# Designing an antibody against a Neptunomonas thioredoxin domain-containing protein

Target, a thioredoxin domain-containing protein from Neptunomonas: MSKNQTICDDQSLGLAVSKGAHLVMFGAERCGVCKVIWPQLLAALDERWPSLKLHYIDCEKHQENCAQQGVYSLPVVRLYFDGRLYLEKIQVFSLGPFISDISKLCEQYSVQNEG

Starting antibody Fv, with each chain numbered sequentially: VH: EVKLVESEGGLVQPGSSMKFSCTASGFTFSSYFMAWVRQVPGKGLEWVANINPDGSRTDYLDSLKSRFIISRDNAKNILYLQMSSLKSEDTATYYCARDGGPGVMDYWGQGTTLTVSS VL: DIVMTQSQKFMSTSVGDRVSVTCKASQNVLFLVAWYQQKPGQSPKALIYSASNRFSGVPDRFTGSGSGTDFTLTINNVQSEDLAYFCQQFLGNKFTFGGGTKLEIK

This is the structural model for those sequences.
């Protein structure tokens, strides 16, 4: 159920993530690690955090967009709240601890926005 | 090459106003949060304010919120800090910084010094 | 306000040594800590983000560790140019810095 998944075609990533909670994965079809990680991120996060928008950017198809974001190796996964970058993982990382960190930040963000 | 250049500092009297500018180059200025950070000589760093990419949201150190205004001109690539009702404790070196990393200011200007003294 | 405490303001060391600079937060800040280096007459330079991630171009002799309230910057093979280090927290979208730790190289 990828109801929160979007791909930005003609808009800058900055506008797409400017409000709310966004997880952005930079990947490519030729990236084997990307193909393993993305489905696991979706499975762990999509229903648990329904207000978290999940974006996949194919850097082979959107080379300038990825270069403008400083992405020169894959995968890169970033977490934004209201356009501000809070968490980034590059290439090799432990997925379980990463998902845990995302959940801690999403929980903190919801508390701050209730106050 | 990312470059941030603050305007010239100065010596002013208590109660005065002053405005710093910071000219940005080497990156897409309108895509980044920007910040001002100050440092009293020989002391630690103190965050002053930040501003989101389109300028619609600002945050301030609570004690400065009534006297300091951060703003930006994205057409000119300039960040501003307007300071009013200045006090001797505002004496510091003020840095323009790009707030571009995960919770970290990744590029800093050289700094500009404000001295508030009778 | 979240207070970041660097209890040692000065540390004596020698070129080639291994030193640990500590930083303690007044409350749980998760992993939202950065470390900066500052040389005399220069602006701060970012070294570490998210407690343990090095910025590109930062030598691997700098290692960040910790979570929650206790954070450490470990500097291996201290150089004659390693001078002052500041920690910073980011919880709540407001920044506070530690008071700094200056290395005195003998």
């Amino acid at each position: 159920m990828s109801k929160n998944q979007t791909i930005c075609d003609d808009q800058s990533l900055g506008l797409a993530v400017s409000k709310g909670a966004h997880l952005v994965m930079f990947g490519a079809e030729r990236c084997g690690v990307c193909k393993v990680i993305w489905p696991q991120l979706l499975a762990a996060l999509d229903e648990r955090w329904p207000s978290l928008k999940l974006h996949y950017i194919d850097c082979e198809k959107h080379q300038e967009n990825c270069a403008q974001q400083g992405v020169y190796s894959l995968p890169v996964v970033r977490l934004y709240f209201d356009g501000r970058l809070y968490l980034e993982k590059i290439q090799v990382f432990s997925l379980g601890p990463f998902i845990s960190d995302i959940s801690k930040l999403c929980e903190q963000y919801s508390v701050q926005n209730e106050g | 090459e990312v470059k941030l250049v603050e305007s010239e500092g100065g010596l002013v009297q208590p109660g005065s106003s002053m405005k710093f500018s910071c000219t940005a180059s080497g990156f897409t200025f309108s895509s980044y949060f920007m910040a001002w950070v100050r440092q009293v000589p020989g002391k630690g760093l103190e965050w002053v304010a930040n501003i989101n990419p389109d300028g619609s949201r600002t945050d301030y150190l609570d004690s400065l919120k009534s006297r300091f205004i951060i703003s930006r001109d994205n057409a000119k690539n300039i960040l501003y800090l307007q300071m009013s009702s200045l006090k001797s404790e505002d004496t510091a070196t003020y840095y323009c910084a790009r707030d571009g990393g995960p919770g970290v200011m990744d590029y800093w200007g050289q700094g500009t010094t404000l001295t508030v003294s009778s | 306000d979240i207070v970041m405490t660097q209890s040692q303001k000065f540390m004596s060391t020698s070129v080639g040594d291994r030193v640990s600079v500590t930083c303690k937060a007044s409350q749980n800040v998760l992993f939202l800590v950065a470390w900066y280096q500052q040389k005399p007459g220069q602006s701060p330079k970012a070294l570490i983000y998210s407690a343990s991630n090095r910025f590109s171009g930062v030598p691997d002799r700098f290692t960040g560790s910790g979570s929650g309230t206790d954070f450490t910057l470990t500097i291996n093979n201290v150089q004659s140019e390693d001078l002052a280090y500041f920690c910073q927290q980011f919880l709540g979208n407001k920044f506070t810095f530690g008071g700094g730790t200056k290395l005195e190289i003998k």

All structures and effects on binding described here come from computation, not from experiment.

## Trial 1

Problem: What does light-chain Y49K, in the framework, do to the starting design?

Solution: The variant is expected to be a weaker binder, so the start remains the baseline. The tyrosine only grazes target E88, and the lysine holds no lasting contact, even with that acid nearby. So small a contact change explains little; the aromatic ring may help support the neighboring binding loops.

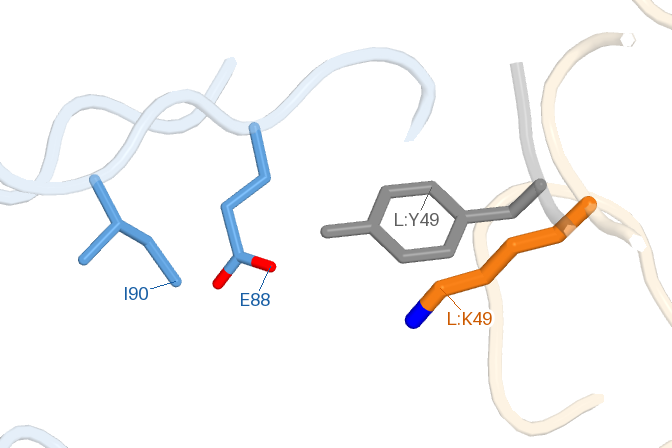
Light-chain Y49K beside target E88 and I90, with the old side chain gray, the new one orange and target residues blue. These views use one predicted model apiece and draw its polar contacts as dashes; the text counts only contacts that most of the models share.

## Trial 2

Problem: How does the design fare with heavy-chain P102L, in CDR-H3, and light-chain Y49F?

Solution: It is more likely to bind, by the model, and both mutations enter the baseline. The proline packs only against target L85. The leucine lies along the target strand from L85 to E88 and forms a backbone-to-backbone hydrogen bond with L85. Unlike proline, leucine has a backbone NH, which may help it pair with a strand.

Light-chain F49 loses the faint touch on target E88, while light-chain L30 gains target L105 and light-chain L32 gains target Y86. The contacts point to P102L, but this trial alone cannot separate the mutations.

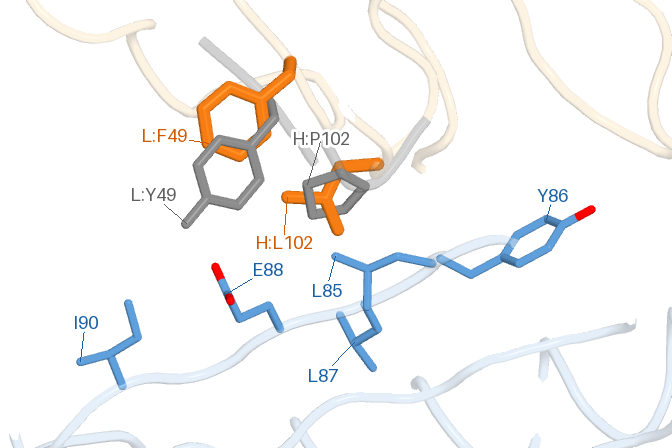
Heavy-chain P102L and light-chain Y49F with target L85, Y86, L87, E88 and I90.

## Trial 3

Problem: What follows from heavy-chain F33Q, in CDR-H1, together with heavy-chain G101M, in CDR-H3?

Solution: The model makes binding far less likely, and the baseline stands. Heavy-chain F33 rests on target G83 and R84, while heavy-chain G101 brushes target L85. The variant cannot be placed reliably, so its contacts are unknown. Losing the flat ring or crowding the glycine's position could each be responsible.

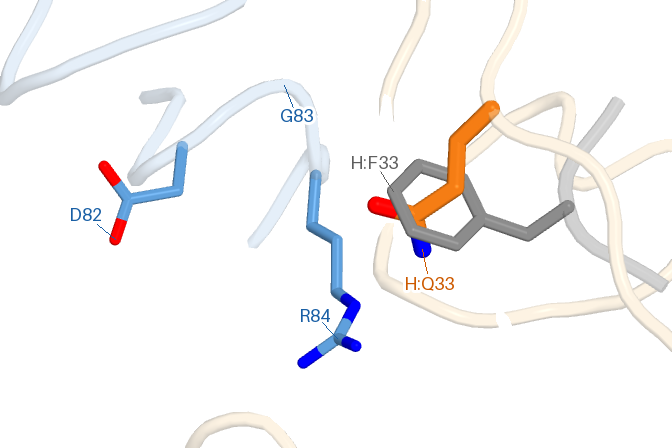
Heavy-chain F33Q with target D82, G83 and R84.

## Trial 4

Problem: What is the effect of light-chain L30M, in CDR-L1, with light-chain F90K, in CDR-L3?

Solution: A much weaker binder is expected, and neither mutation is kept. The methionine covers target K104 and L105 just as the leucine does. The phenylalanine packs against target R84 and Y86; the lysine still touches R84 and hydrogen-bonds to Y86, but brings a positive charge close to the arginine. Light-chain F95 also loses R84. Repulsion is a plausible cause, though neither mutation is tested alone.

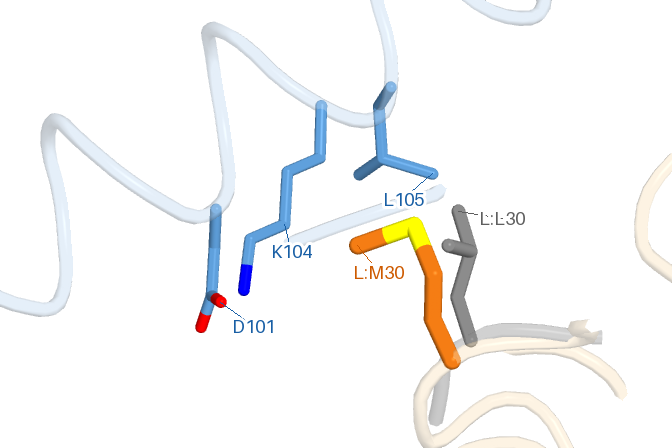
Light-chain L30M with target D101, K104 and L105.

## Trial 5

Problem: What happens when light-chain F49Y restores the original framework tyrosine?

Solution: Predicted binding is essentially unchanged, and the baseline keeps F49. Neither ring has a steady contact with the target. Since this variant is the starting design plus heavy-chain P102L, it credits the gain in trial 2 to the leucine.

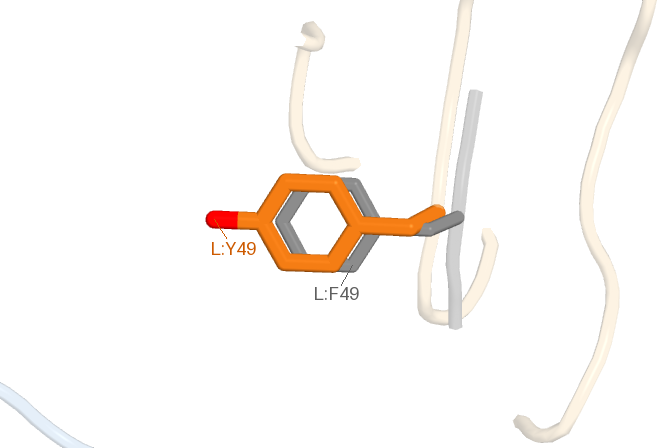
Light-chain F49Y, with no target residue near enough to be drawn.

## Trial 6

Problem: How does heavy-chain S30L, in CDR-H1, compare with the baseline?

Solution: It is about as likely to bind, by the model, and is not adopted. Neither serine nor leucine engages the target consistently, so the added hydrophobic surface apparently has nothing to cover.

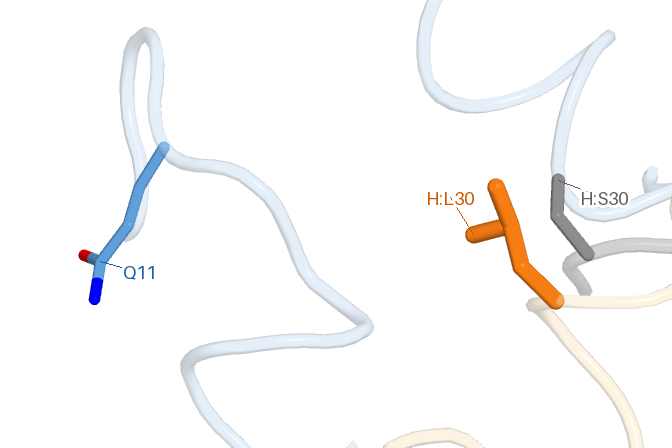
Heavy-chain S30L with target Q11.

## Trial 7

Problem: What does heavy-chain S30Y do at the same position?

Solution: Expected binding stays about level, and the serine remains. Despite its longer reach, tyrosine finds no stable partner on the target either, suggesting that this position lies outside the interface.

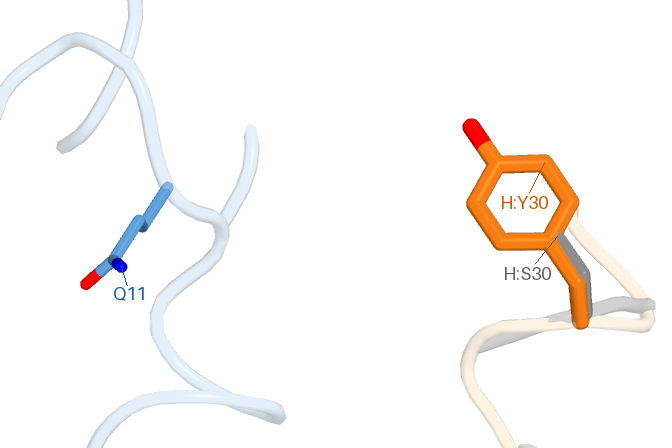
Heavy-chain S30Y with target Q11.

## Trial 8

Problem: What comes of adding a hydroxyl in CDR-H1 through heavy-chain F33Y?

Solution: The design is expected to be a far weaker binder, so the phenylalanine stays. Tyrosine preserves the packing on target G83 and R84 and adds a hydrogen bond to the backbone of target D82. These contacts do not explain the drop. The hydroxyl may be costly to bury or may strain a snug fit; an extra hydrogen bond need not be a net gain.

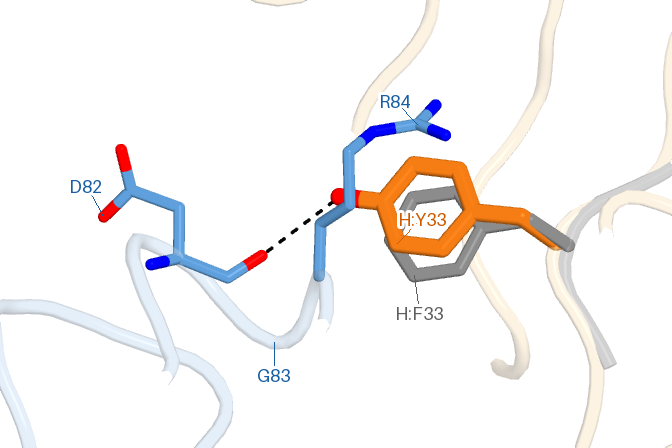
Heavy-chain F33Y with target D82, G83 and R84.

## Trial 9

Problem: How do heavy-chain S30D, in CDR-H1, and heavy-chain N50D, in CDR-H2, act together?

Solution: By the model, binding becomes less likely, and both are dropped. Heavy-chain position 30 still has no steady contact. Heavy-chain N50 only skims target R84, whereas the aspartate forms a salt bridge with it, and light-chain N93 gains packing there too.

However, light-chain F31, L32 and F95 lose their packing on target L105, Y86 and R84, respectively. Target R84 already pairs with heavy-chain D99, so a second acid may add too little to offset those losses. The share of each mutation is unresolved.

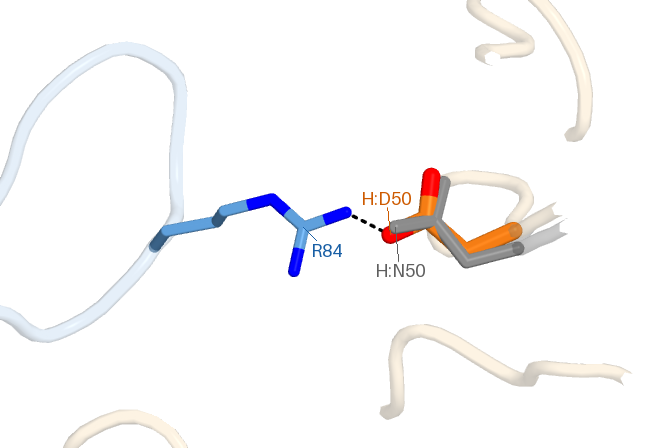
Heavy-chain N50D with target R84.

## Trial 10

Problem: What is the result of heavy-chain D99Y, in CDR-H3?

Solution: This variant is far less likely to bind, by the model, and the baseline holds. The aspartate forms a salt bridge with target R84; with tyrosine, no dependable complex emerges. A bulky neutral ring cannot balance the arginine's charge and may not fit, which suggests that the salt bridge anchors the interface.

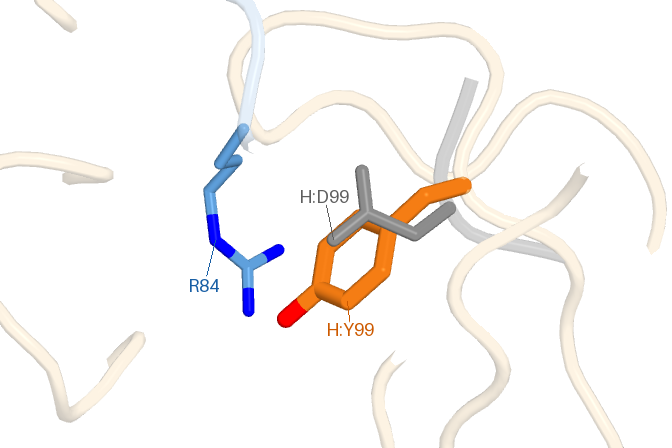
Heavy-chain D99Y, laid onto the baseline's pose, with target R84.

## Trial 11

Problem: How does the design respond to heavy-chain L102W, in CDR-H3?

Solution: It is expected to bind much more weakly, and the leucine is retained. Leucine packs along target L85 to E88 and makes the backbone hydrogen bond with L85, while the tryptophan variant has no trustworthy placement. Tryptophan also has a backbone NH, so its bulk is the likelier problem. Of the three residues tried here, leucine seems to combine a free backbone with a suitable size.

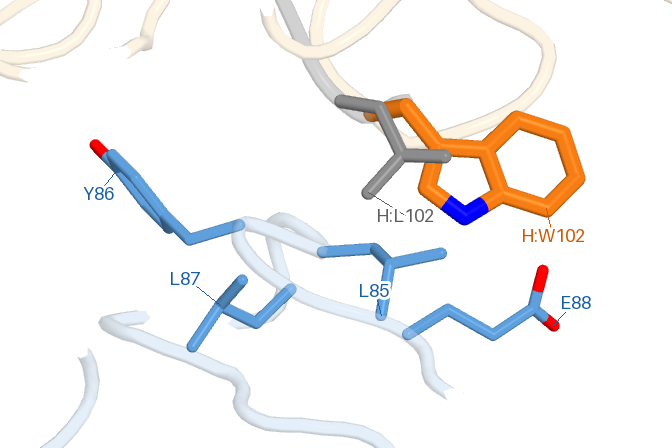
Heavy-chain L102W with target L85, Y86, L87 and E88.

## Trial 12

Problem: What does heavy-chain G103M, the next position in CDR-H3, bring?

Solution: The modelled likelihood of binding falls sharply, so the glycine stays. Glycine scarcely meets target L85, whereas methionine packs against target R84 and Y86. But heavy-chain L102 loses Y86, and light-chain L30 moves from target K104 and L105 to Q108. The new side chain appears to displace its neighbors from better contacts.

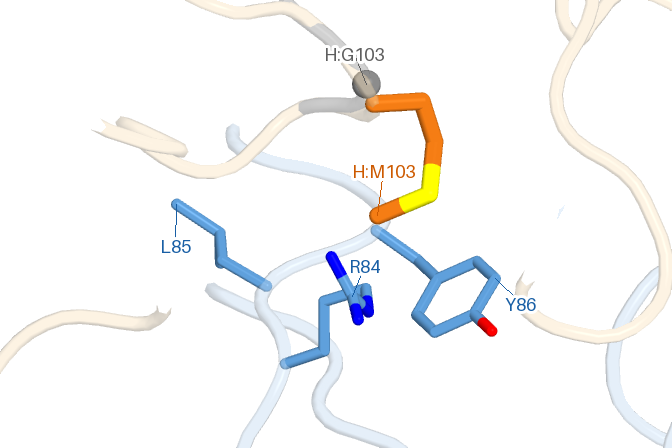
Heavy-chain G103M with target R84, L85 and Y86.

## Trial 13

Problem: Where does light-chain G92N, in CDR-L3, leave the design?

Solution: It is expected to be neither appreciably stronger nor weaker as a binder, and is not carried forward. Glycine just reaches Q112 on the target helix; asparagine packs against it and forms a hydrogen bond. That bond may merely replace the ones both amides would make with water.

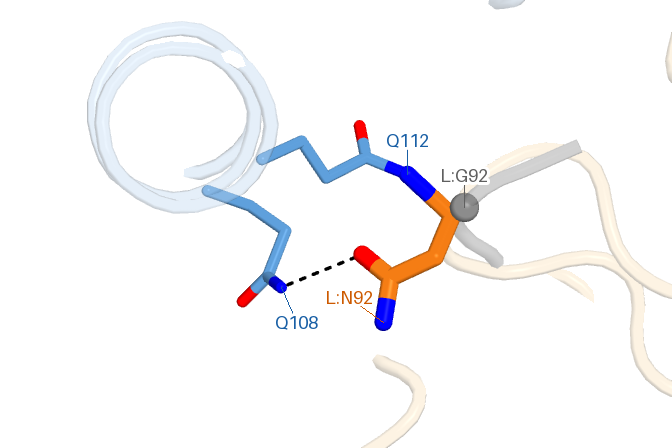
Light-chain G92N with target Q108 and Q112.

## Trial 14

Problem: What happens with heavy-chain N50M, in CDR-H2, and light-chain F31S, in CDR-L1?

Solution: The pair makes binding much less likely, by the model, and is discarded. Heavy-chain position 50 only grazes target R84 with either residue. Light-chain F31 spans target L87, D101 and L105, linking strand and helix, while serine keeps none of these contacts.

The antibody shifts on the target. Heavy-chain D99 loses its salt bridge and light-chain N93 its hydrogen bond, both to target R84, and heavy-chain L102 loses target Y86. Removing the ring is the likelier cause, although the methionine may contribute.

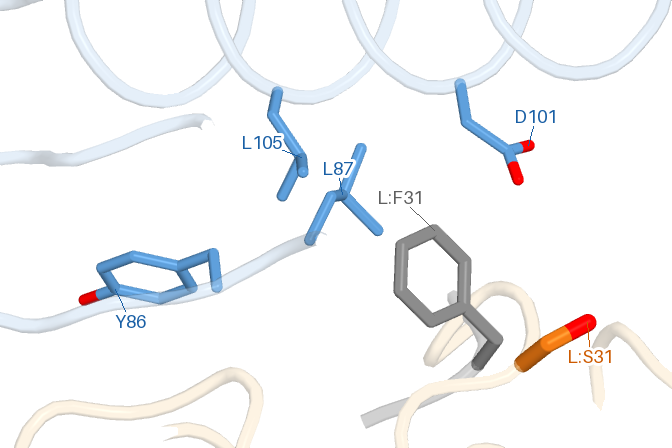
Light-chain F31S with target Y86, L87, D101 and L105.

## Trial 15

Problem: How does light-chain L91S, in CDR-L3, affect the design?

Solution: A stronger binder is expected, and L91S joins the baseline. Leucine packs against Q108 on the target helix, which serine only brushes. Light-chain N93 loses its hydrogen bond to target R84, and light-chain F95 its packing there. These losses do not account for the gain. Possibly a small polar residue suits the neighborhood of a glutamine better than a hydrophobic one.

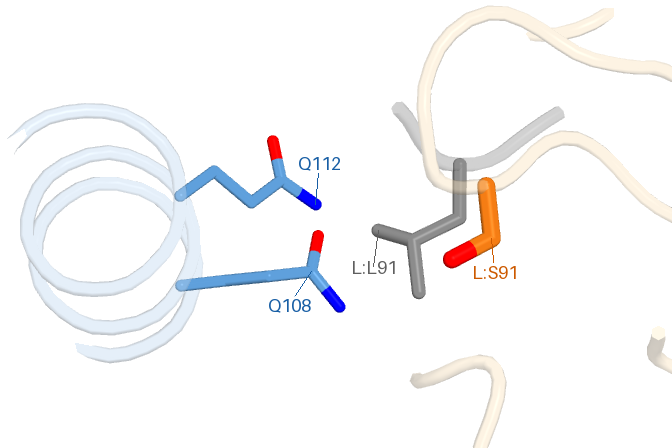
Light-chain L91S with target Q108 and Q112.

## Trial 16

Problem: What follows from light-chain L32G, in CDR-L1, with light-chain N93T, in CDR-L3?

Solution: The model rates the variant far less likely to bind, so the baseline is unchanged. Light-chain L32 packs against target Y86, while light-chain N93 only lightly touches target R84 and Y86. The variant's position on the target is uncertain. Glycine may leave a cavity and loosen its loop, but the threonine's part cannot be separated out.

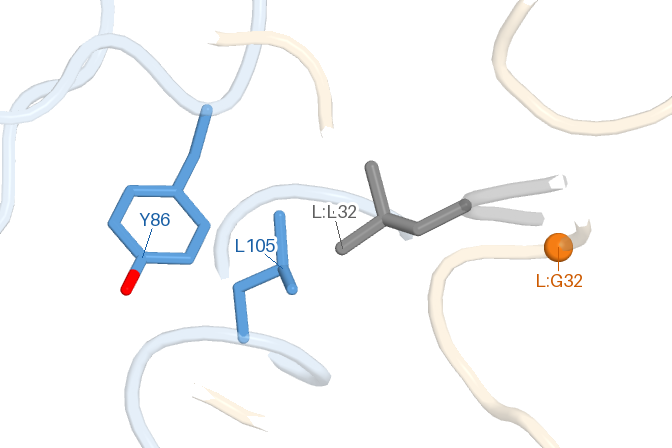
Light-chain L32G with target Y86 and L105.

## Trial 17

Problem: What does light-chain L32Y, in CDR-L1, do on its own?

Solution: Expected binding is much the same, and the leucine stays. Tyrosine keeps the packing on target Y86, adds a hydrogen bond to its backbone and reaches target L105. Meanwhile, light-chain L30 loses target K104 and L105, and light-chain F31 loses L105. The larger residue seems to gain about as much as its neighbors give up.

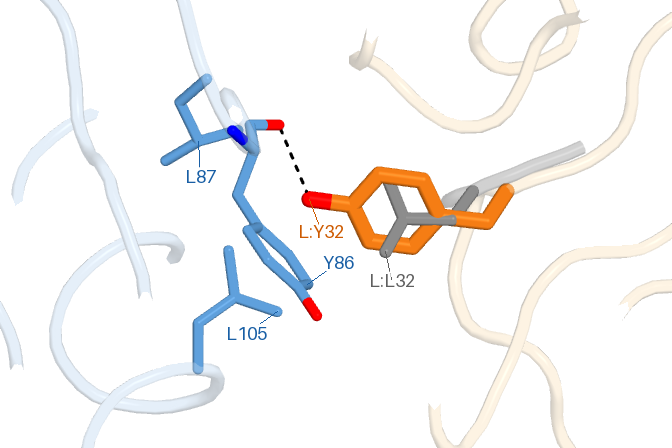
Light-chain L32Y with target Y86, L87 and L105.

## Trial 18

Problem: How does the design fare with heavy-chain F33R, in CDR-H1, and light-chain N93Y, in CDR-L3?

Solution: It is expected to be a much weaker binder, and neither mutation is adopted. In the baseline, heavy-chain F33 lies on target G83 and R84, and light-chain N93 skims target R84 and Y86. No reliable arrangement is found for the variant. The arginine could repel target R84, and the tyrosine could crowd it; either might contribute.

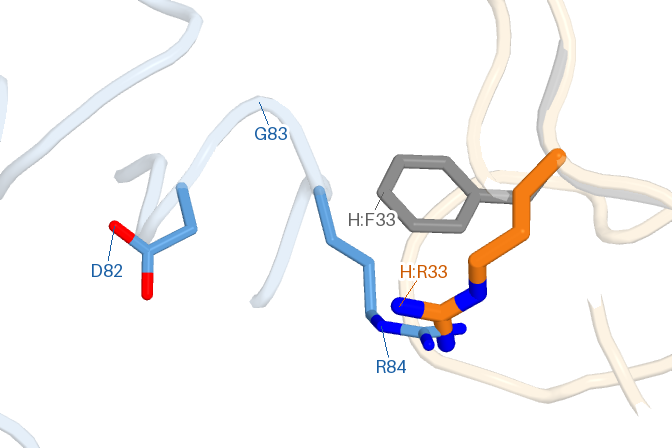
Heavy-chain F33R, laid onto the baseline's pose, with target D82, G83 and R84.

## The final design

The best design is the baseline from trial 15, carrying heavy-chain P102L with light-chain Y49F and L91S. By the model, it is far more likely to bind than the start, and its interface is predicted with confidence.

Final sequence: VH: EVKLVESEGGLVQPGSSMKFSCTASGFTFSSYFMAWVRQVPGKGLEWVANINPDGSRTDYLDSLKSRFIISRDNAKNILYLQMSSLKSEDTATYYCARDGGLGVMDYWGQGTTLTVSS VL: DIVMTQSQKFMSTSVGDRVSVTCKASQNVLFLVAWYQQKPGQSPKALIFSASNRFSGVPDRFTGSGSGTDFTLTINNVQSEDLAYFCQQFSGNKFTFGGGTKLEIK

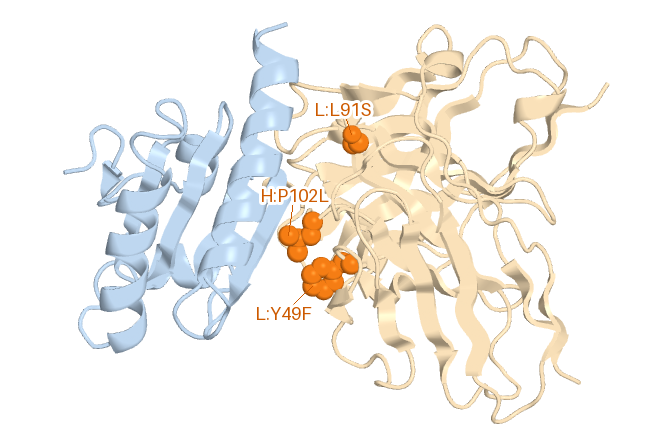
The final complex, with the target pale blue, the binder pale orange and the side chains that differ from the start as orange spheres.

## What this target wants from a binder

Around target R84, the predictions favor one acidic partner, heavy-chain D99, and phenylalanines at heavy-chain 33 and light-chain 90. Heavy-chain R57 adds a salt bridge to D82 in the adjoining target loop, though it is never varied.

Along the target strand from L85 to L87, they favor a medium-sized hydrophobic residue capable of backbone pairing, heavy-chain L102, with glycine following it. Light-chain L32 covers target Y86, where tyrosine does about as well. Light-chain F31 links target L87 to D101 and L105 on the helix, and light-chain L30 covers target K104 and L105. Near target Q108, serine is preferred to leucine at light-chain 91.

The predictions disfavor bulky replacements at heavy-chain 99, 102 and 103, a hydroxyl on heavy-chain F33, and lysine at light-chain 49. Paired mutations suggest, less firmly, avoiding extra charges beside target R84 and stripping the hydrophobic side chains from light-chain 31 or 32. Throughout, an added contact is no assurance of stronger predicted binding, especially if it disturbs those already in place.